# Nanobody designs against a Methylopila C-type lysozyme inhibitor domain-containing protein

Target sequence (possibly one domain of the protein): MRRFAKGLVALAAVAGSGCAADVRPSLSPSAELADPVRYACNDGSFLSVRFQGDAADVTMVDGEKARLSRLRATSGVRYAADGYDLWSQGDTATWTAKGSPATACLAT

Starting nanobody, numbered sequentially along the chain: DVQLQESGGGLVQAGGSLRLSCAASGSLLDFAVVGWWRQAPGKEREFVARIVIGRPPLLADSVKGRFTISIDSAENTLALQMNRLKPEDTAVYYCFAFDDDPYWGQGTQVTVSS

Here is the predicted structure of the unmutated complex.
């Protein structure tokens, strides 16, 4: 019968101030979406567009949805992808759909 | 959940008239736009007429002076009055509503014989 004594390693605890405040990650404003801008176009098209800085989310009359990427523009804001092109300046826009001529639109 | 149902289609002689109606399960005045599109066989869907709520109607050039669009808010129906019909007006006519998403009816056939 015999047992070796085990060494105890004491870690020095640094005494800190005792208050813990939990900062929740959910304080970010992740749920705020910009209200859509609706465009009525001269060819009868109608768009609902959510502008999100570098992107625009477009919902079209046929139920098609497209996410357009921001392009460099000298005036207004312009977005394009997949044959769609939206060039917005104030209350007006030019909309181009795949294979169709550009149409003039007004924000409603 | 929004349902649109067209009625009033049929066969009519050239020069005749038809009135299309569209009933909606929700208030038509709650949409941003309501209107009519049509599609002839083998052709792309074509704009006919619309009302942006709170604004005057817009009609396609091909139907101006012949067609009238209106909302009956008491009956909650969208109407398309079609006068002086031509064979070129033969198509399936679709009721349409849009807020941030589109809603379409199933269509009603209009056939204009010569």
């Amino acid at each position: 019968m015999r047992r070796f004594a085990k060494g105890l390693v004491a870690l020095a605890a640094v005494a800190g101030s005792g208050c813990a405040a939990d900062v929740r990650p959910s304080l970010s404003p992740s749920a705020e979406l910009a209200d859509p801008v609706r465009y009525a176009c001269n060819d009868g098209s109608f768009l609902s567009v959510r502008f999100q800085g570098d992107a625009a989310d477009v919902t079209m009359v046929d139920g098609e949805k497209a996410r357009l990427s921001r392009l460099r523009a000298t005036s207004g804001v312009r977005y394009a992808a997949d044959g769609y092109d939206l060039w917005s300046q104030g209350d007006t826009a030019t909309w181009t759909a795949k294979g169709s001529p550009a149409t003039a639109c007004l924000a409603t | 959940d929004v349902q649109l149902q067209e009625s009033g289609g049929g066969l009519v002689q050239a020069g005749g008239s038809l009135r299309l109606s569209c009933a909606a399960s929700g208030s038509l005045l709650d949409f941003a736009v309501v209107g009519w599109w049509r599609q002839a066989p083998g052709k792309e869907r074509e704009f006919v007429a619309r009302i942006v709520i709170g604004r005057p109607p817009l009609l396609a050039d091909s139907v101006k002076g012949r067609f009238t669009i209106s909302i009956d808010s008491a009956e909650n129906t969208l109407a398309l009055q079609m006068n002086r019909l031509k064979p070129e007006d033969t198509a399936v006519y679709y009721c349409f509503a849009f807020d941030d998403d589109p809603y379409w009816g199933q269509g009603t056939q209009v056939t204009v014989s010569s």

All structures and effects on binding described here are computed predictions, and none was measured.

## 1. Arg55 to Phe and Asp100 to Gln

Versus the starting template, the design with Arg55 to Phe and Asp100 to Gln was predicted to be a much weaker binder, and it was dropped. In the template, Arg55 in CDR2 rested against target Thr108. Asp100 in CDR3 lay against target Pro36, formed a salt bridge with Arg38 and hydrogen-bonded to Ser48.

The mutant could not be placed reliably on the target. Glutamine can hydrogen-bond but has no charge to pair with Arg38, a plausible cost, although the two mutations could not be judged separately.

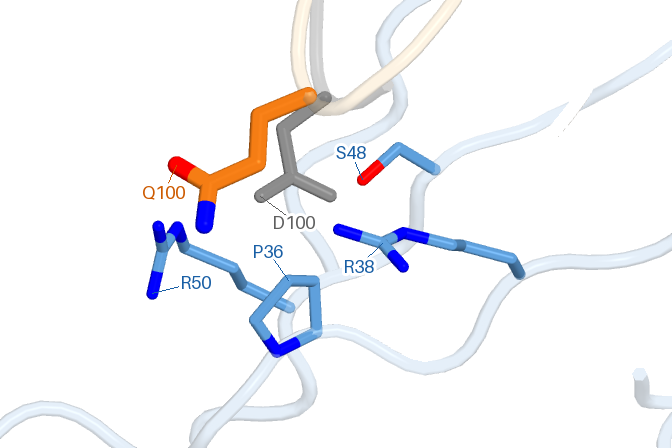
Asp100 to Gln, laid onto the earlier design's pose, with the old side chain in gray, the new one in orange and target Pro36, Arg38, Ser48 and Arg50 in blue. In every panel, a dashed line is a polar contact in that particular model; only those that persist from model to model count as bonds in the text.

## 2. Val33 to Thr and Pro102 to Leu

With Val33 to Thr and Pro102 to Leu, predicted recognition of the target was far poorer, so the template stood. Val33 in CDR1 had contacted target Phe46, and Pro102 in CDR3 had sat against target Val61 and Gly63.

No dependable binding arrangement emerged. Threonine brought a hydroxyl to a position beside an aromatic ring, while leucine added bulk and removed proline's restraint on the backbone. Either could have contributed.

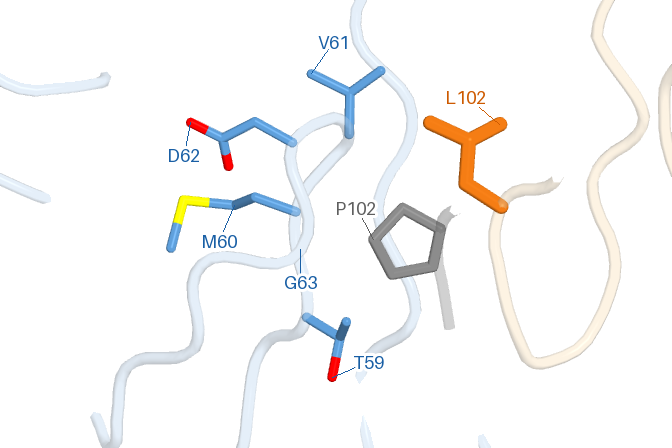
Pro102 to Leu, with target Thr59, Met60, Val61, Asp62 and Gly63.

## 3. Pro102 to Gly

Pro102 to Gly alone gave a binder expected to be much looser than the template, and it was set aside. The ring that had met target Val61 and Gly63 was gone, and the position of the nanobody became uncertain.

Both a larger and a smaller residue here had now appeared in designs that fared badly. This suggested that proline's rigidity, which can hold CDR3 in shape, mattered alongside its contacts.

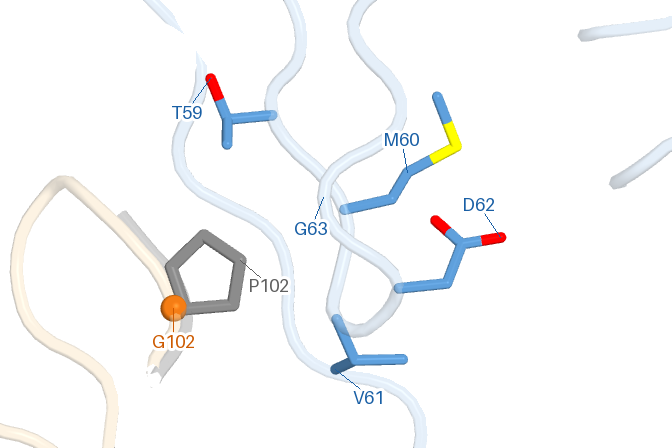
Pro102 to Gly, laid onto the earlier design's pose, with target Thr59, Met60, Val61, Asp62 and Gly63.

## 4. Ala32 to Ser and Val33 to Asp

Ala32 to Ser with Val33 to Asp sharply reduced predicted binding relative to the template, and neither was kept. Both CDR1 residues had touched target Phe46, and Ala32 had also reached target Arg38.

The design yielded no trustworthy complex. Burying a hydroxyl and a carboxylate against a phenyl ring means shedding water with little in return, which may explain the loss, though neither mutation was tested alone.

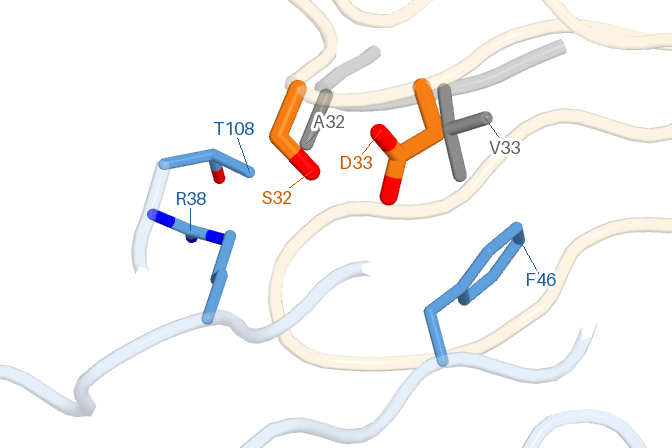
Ala32 to Ser and Val33 to Asp, with target Arg38, Phe46 and Thr108.

## 5. Phe96 to Ile

Following Phe96 to Ile, the modelled complex showed improved binding, and this design became the template. Position 96, at the base of CDR3, contacted Val61 in a target loop both before and after the mutation.

With the partner unchanged, the contacts did not explain the gain. A smaller aliphatic side chain may simply have fitted beside the valine more comfortably than a ring.

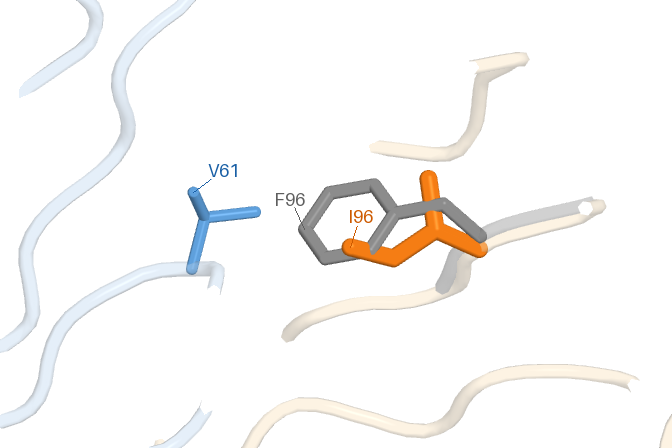
Phe96 to Ile, with target Val61.

## 6. Ala32 to Trp and Arg50 to Tyr

The design with Ala32 to Trp and Arg50 to Tyr was predicted to bind about as well as the template, which was retained. In that template, Ala32 touched only target Phe46. Trp32 spread across target Arg38, Tyr39, Phe46 and Leu47 and hydrogen-bonded to Thr108. In CDR2, Tyr50 traded the arginine's hydrogen bond to the backbone of target Cys41 for contact with Phe46.

Elsewhere, binder Asp100 settled against target Ser48, but binder Val52, Phe98 and Pro102 lost contact with target Thr108, Ser48 and Gly63, respectively. The new aromatic contacts may have been offset by these losses.

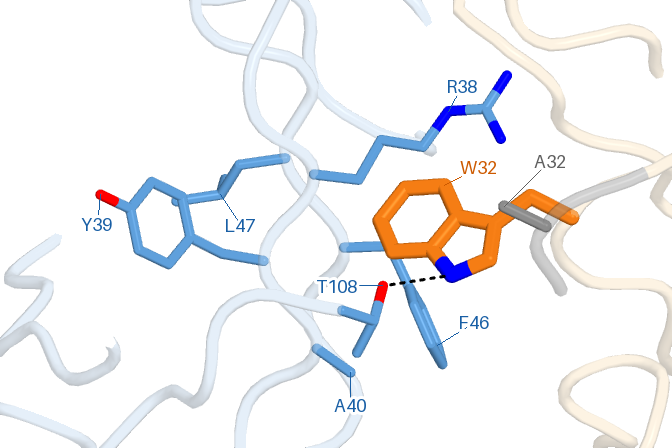
Ala32 to Trp, with target Arg38, Tyr39, Ala40, Phe46, Leu47 and Thr108.

## 7. Ile96 to Val

With Ile96 to Val, predicted recognition of the target was intact but no better, so Ile96 stayed. Isoleucine had leaned on target Val61, whereas valine, one carbon shorter, only grazed it.

Close contact here therefore seemed dispensable. That fitted the idea that replacing phenylalanine had helped by removing bulk.

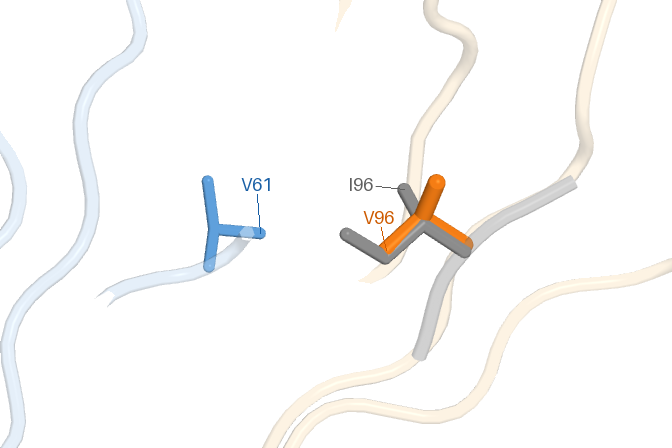
Ile96 to Val, with target Val61.

## 8. Phe98 to Met

Phe98 to Met gave a binder expected to be tighter than the template, and it was carried forward with Ile96. In CDR3, Phe98 had covered target Phe46, Leu47, Ser48, Thr59, Met60 and Val61, a largely nonpolar patch built mostly from strands. Met98 kept Phe46, Thr59, Met60 and Val61 but gave up Leu47 and Ser48.

Binder Arg50 also gained a hydrogen bond to the backbone of target Ser45. The flexible methionine may have followed the surface better than a rigid ring, despite covering less of it.

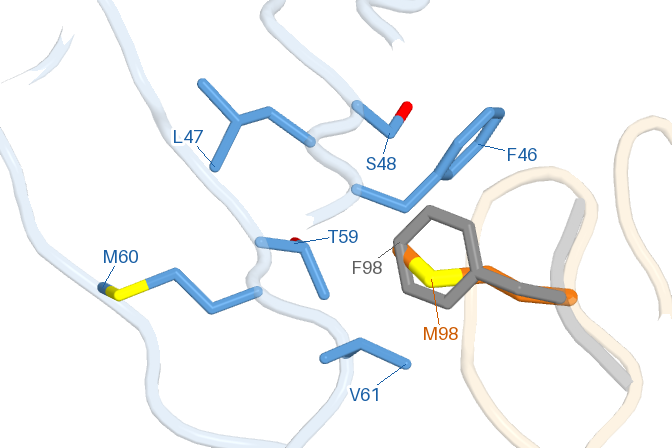
Phe98 to Met, with target Phe46, Leu47, Ser48, Thr59, Met60 and Val61.

## 9. Val52 to Phe

Val52 to Phe greatly reduced predicted binding relative to the template and was discarded. Val52 in CDR2 had touched target Thr108, and the phenylalanine kept that contact while extending to target Ala40 and Phe46.

Its neighbors lost ground. Binder Arg50 no longer met target Ala40, and binder Arg55 lost the hydrogen bond it made in the template to the backbone of target Ala107. The ring probably crowded this edge of the interface and disturbed how CDR2 sat.

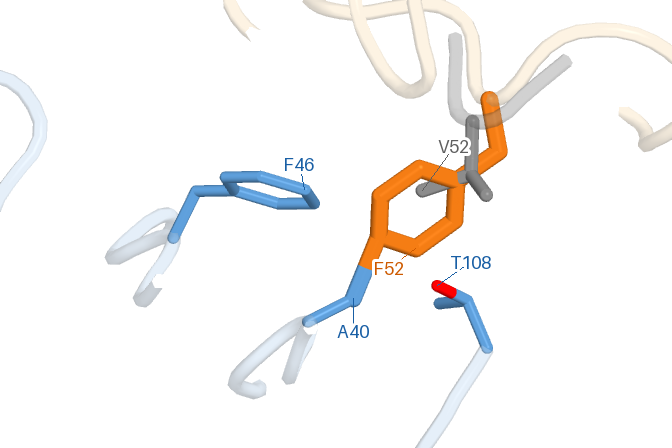
Val52 to Phe, with target Ala40, Phe46 and Thr108.

## 10. Ile53 to Pro

Following Ile53 to Pro, the modelled complex showed essentially unchanged binding, and the template was kept. Neither residue at this CDR2 position made lasting contact with the target.

Binder Arg50 lost its hydrogen bond to the backbone of target Ser45, perhaps through a small shift in the loop. The lack of any clear cost suggested that this bond contributed little.

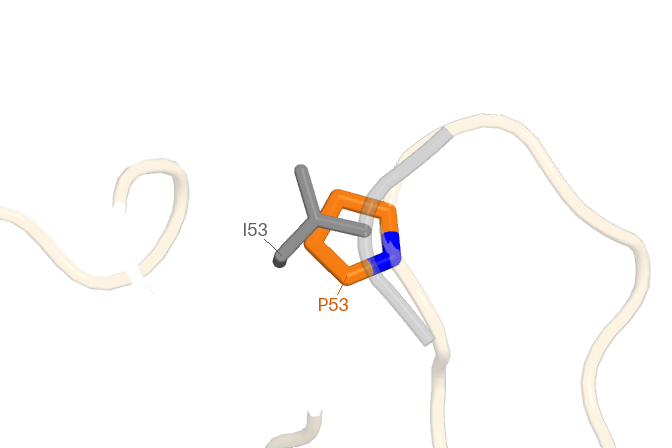
Ile53 to Pro, with no target residue close enough to be drawn.

## 11. Arg50 to Ser

Versus the template, the Arg50 to Ser design was predicted to be an equally good binder, and it was not adopted. Arg50 had lain against target Ala40 and hydrogen-bonded to the backbones of Cys41 and Ser45. The short serine made no consistent contact.

The arginine's bonds may have barely repaid the cost of immobilizing a long side chain and stripping its water.

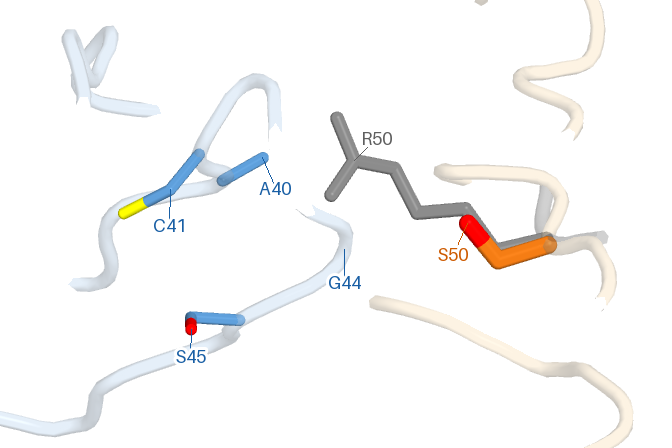
Arg50 to Ser, with target Ala40, Cys41, Gly44 and Ser45.

## 12. Val33 to Ala

With Val33 to Ala, predicted recognition of the target was preserved, and the template stayed as it was. Alanine still touched target Phe46, and binder Met98 gained contact with target Leu47.

A methyl group was evidently enough here. The earlier threonine and aspartate had each come with a second mutation, so a need for a nonpolar residue remained plausible but unproven.

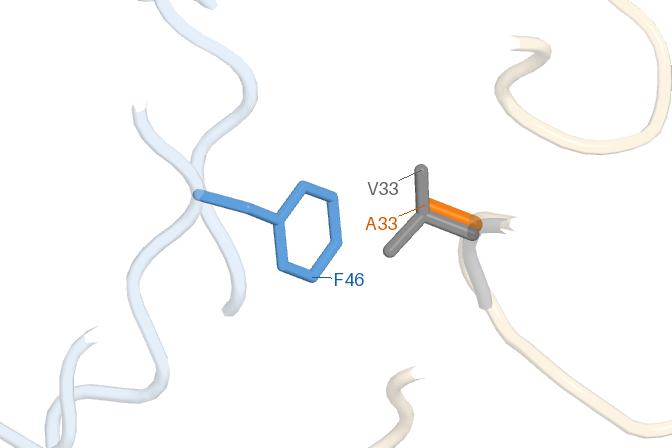
Val33 to Ala, with target Phe46.

## 13. Asp100 to Pro

Asp100 to Pro gave a binder expected to be far looser than the template, and it was dropped. The aspartate had touched target Pro36, paired with Arg38 and hydrogen-bonded to Ser48. Without it, no reliable docked position was found.

Proline can make neither polar interaction and may also have bent CDR3. Like the glutamine in design 1, it lacked a negative charge, which pointed to the salt bridge as important.

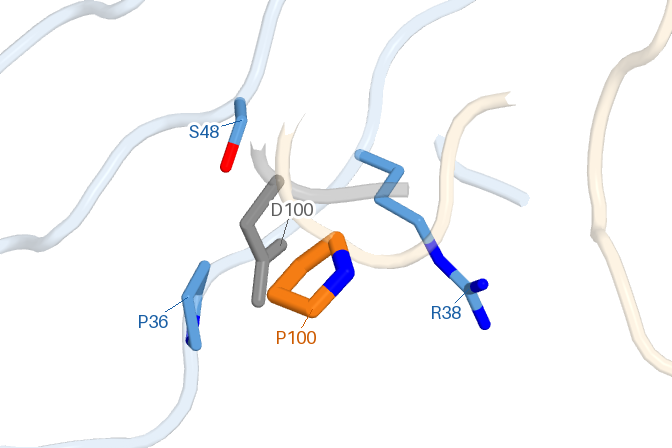
Asp100 to Pro, with target Pro36, Arg38 and Ser48.

## 14. Asp99 to Arg and Asp101 to Glu

Asp99 to Arg with Asp101 to Glu improved predicted binding, and both CDR3 mutations entered the template. Asp99 had only brushed target Arg38, Phe46 and Ser48. Arg99 lay against Arg38, bringing two positive charges close together. Glu101 preserved the salt bridge that Asp101 had made with target Lys65.

The contacts offered no clear reason for the gain. Arginines can stack despite their charge, particularly near an acid such as binder Asp100, and glutamate's extra length may have eased the reach to Lys65. Neither mutation could be credited individually.

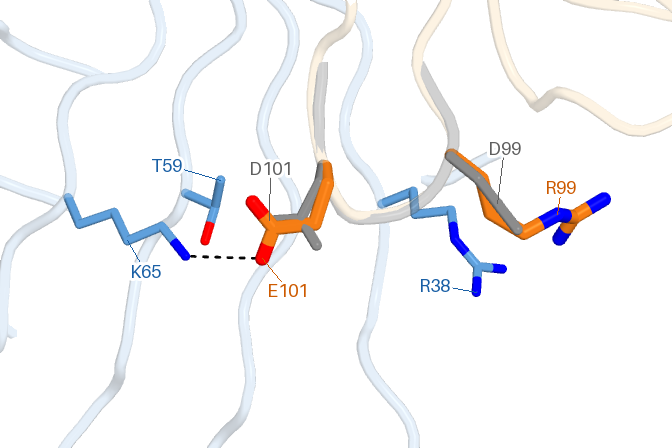
Asp99 to Arg and Asp101 to Glu, with target Arg38, Thr59 and Lys65.

## 15. Arg55 to Met

Following Arg55 to Met, the modelled complex showed about the same binding, so Arg55 remained. The arginine had hydrogen-bonded to the backbone of target Ala107 and touched Thr108, while methionine made no persistent contact.

These interactions at the end of the target chain appeared to be optional. That made Asp100 to Gln the likelier cause of the loss in design 1, although phenylalanine at position 55 was never tested alone.

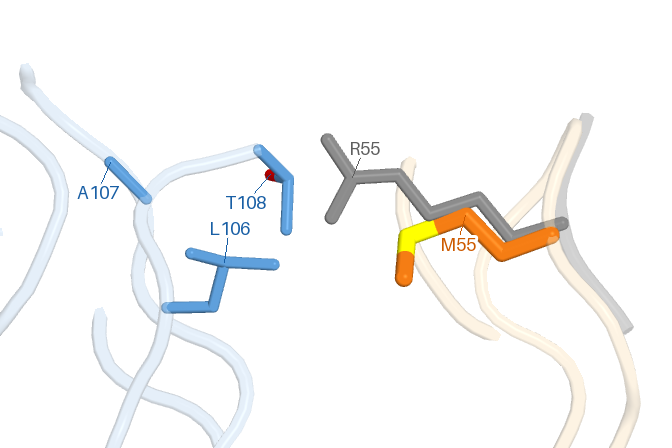
Arg55 to Met, with target Leu106, Ala107 and Thr108.

## 16. Glu101 to Leu

Versus the template, the Glu101 to Leu design was predicted to be a much weaker binder, and it was discarded. Glu101 had formed the salt bridge with target Lys65, and the leucine mutant had no well-defined placement on the target.

Leucine is similar in size but offers nothing to a charged amine. Since both aspartate and glutamate had supported the modelled complex, negative charge was probably the feature that mattered.

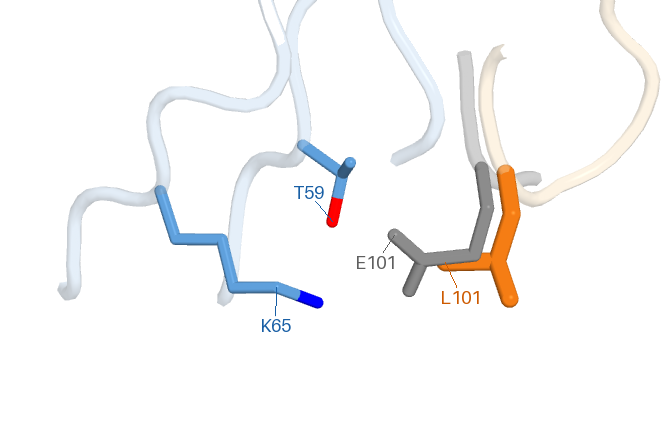
Glu101 to Leu, with target Thr59 and Lys65.

## 17. Arg50 to Gln

With Arg50 to Gln, predicted recognition of the target held steady, and the template was unchanged. Glutamine touched target Gly44 in place of the arginine's contact with Ala40 and its hydrogen bonds to the Cys41 and Ser45 backbones.

Together with serine, and with tyrosine in a double mutant, this marked position 50 as tolerant of quite different side chains.

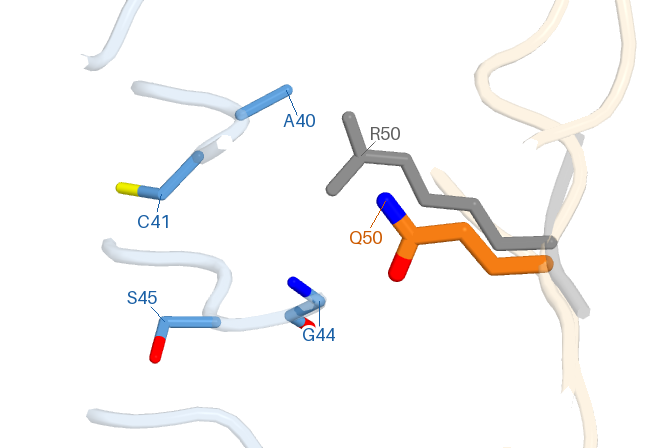
Arg50 to Gln, with target Ala40, Cys41, Gly44 and Ser45.

## 18. Ile96 to Phe and Asp100 to Gly

Ile96 to Phe with Asp100 to Gly gave a binder expected to be much looser than the template, and neither was kept. Ile96 by now only skimmed target Val61, and phenylalanine restored that contact. Gly100 faintly touched target Ser48 and Thr59, forfeiting the aspartate's contact with Pro36, salt bridge with Arg38 and hydrogen bond to Ser48.

Binder Pro102 regained contact with target Gly63, and binder Arg99 no longer held its charge close to Arg38, but neither change compensated. Losing the aspartate probably hurt, as it seemed to before, though undoing the mutation from design 5 may have added to the cost.

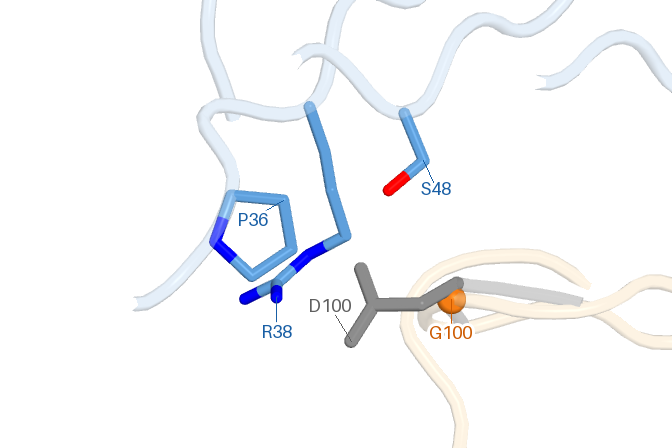
Asp100 to Gly, with target Pro36, Arg38 and Ser48.

## The best design and what the target wants

Design 14 was the best overall, combining Phe96 to Ile, Phe98 to Met, Asp99 to Arg and Asp101 to Glu. It was predicted to bind far better than the starting nanobody, with a confidently modelled interface.

Final sequence: DVQLQESGGGLVQAGGSLRLSCAASGSLLDFAVVGWWRQAPGKEREFVARIVIGRPPLLADSVKGRFTISIDSAENTLALQMNRLKPEDTAVYYCIAMRDEPYWGQGTQVTVSS

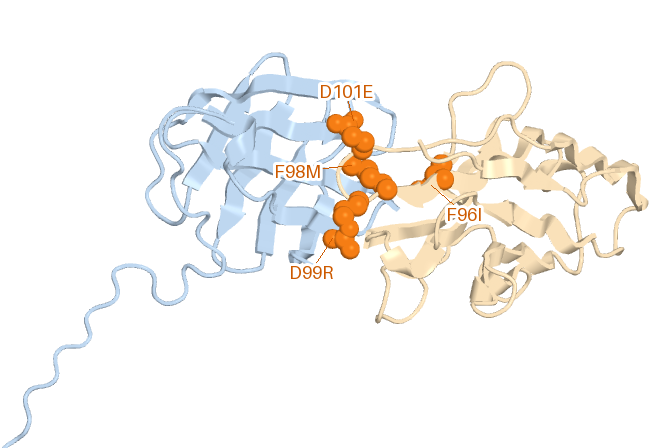
The whole final complex, with the target in pale blue, the binder in pale orange and the side chains that differ from the start as orange spheres.

The predictions favored an interface carried by CDR3, with aspartate at position 100 for target Arg38 and Ser48, an acid at 101 for target Lys65, and proline at 102 beside target Val61. They preferred methionine at 98 over target Phe46, Thr59, Met60 and Val61, and isoleucine or valine at 96. Arg99 was favored in combination with Glu101. Small nonpolar residues at 32 and 33 suited target Phe46, though tryptophan at 32 was tolerated alongside Tyr50. Framework Trp37, Phe47 and Trp104 also contacted the target but were never varied.

Positions 50, 53 and 55 in CDR2 accepted substitutions with little predicted effect. The predictions argued against removing either acid, replacing Pro102, making 32 and 33 polar together, or putting a bulky ring at 52. At both 96 and 98, they favored a leaner nonpolar side chain over phenylalanine.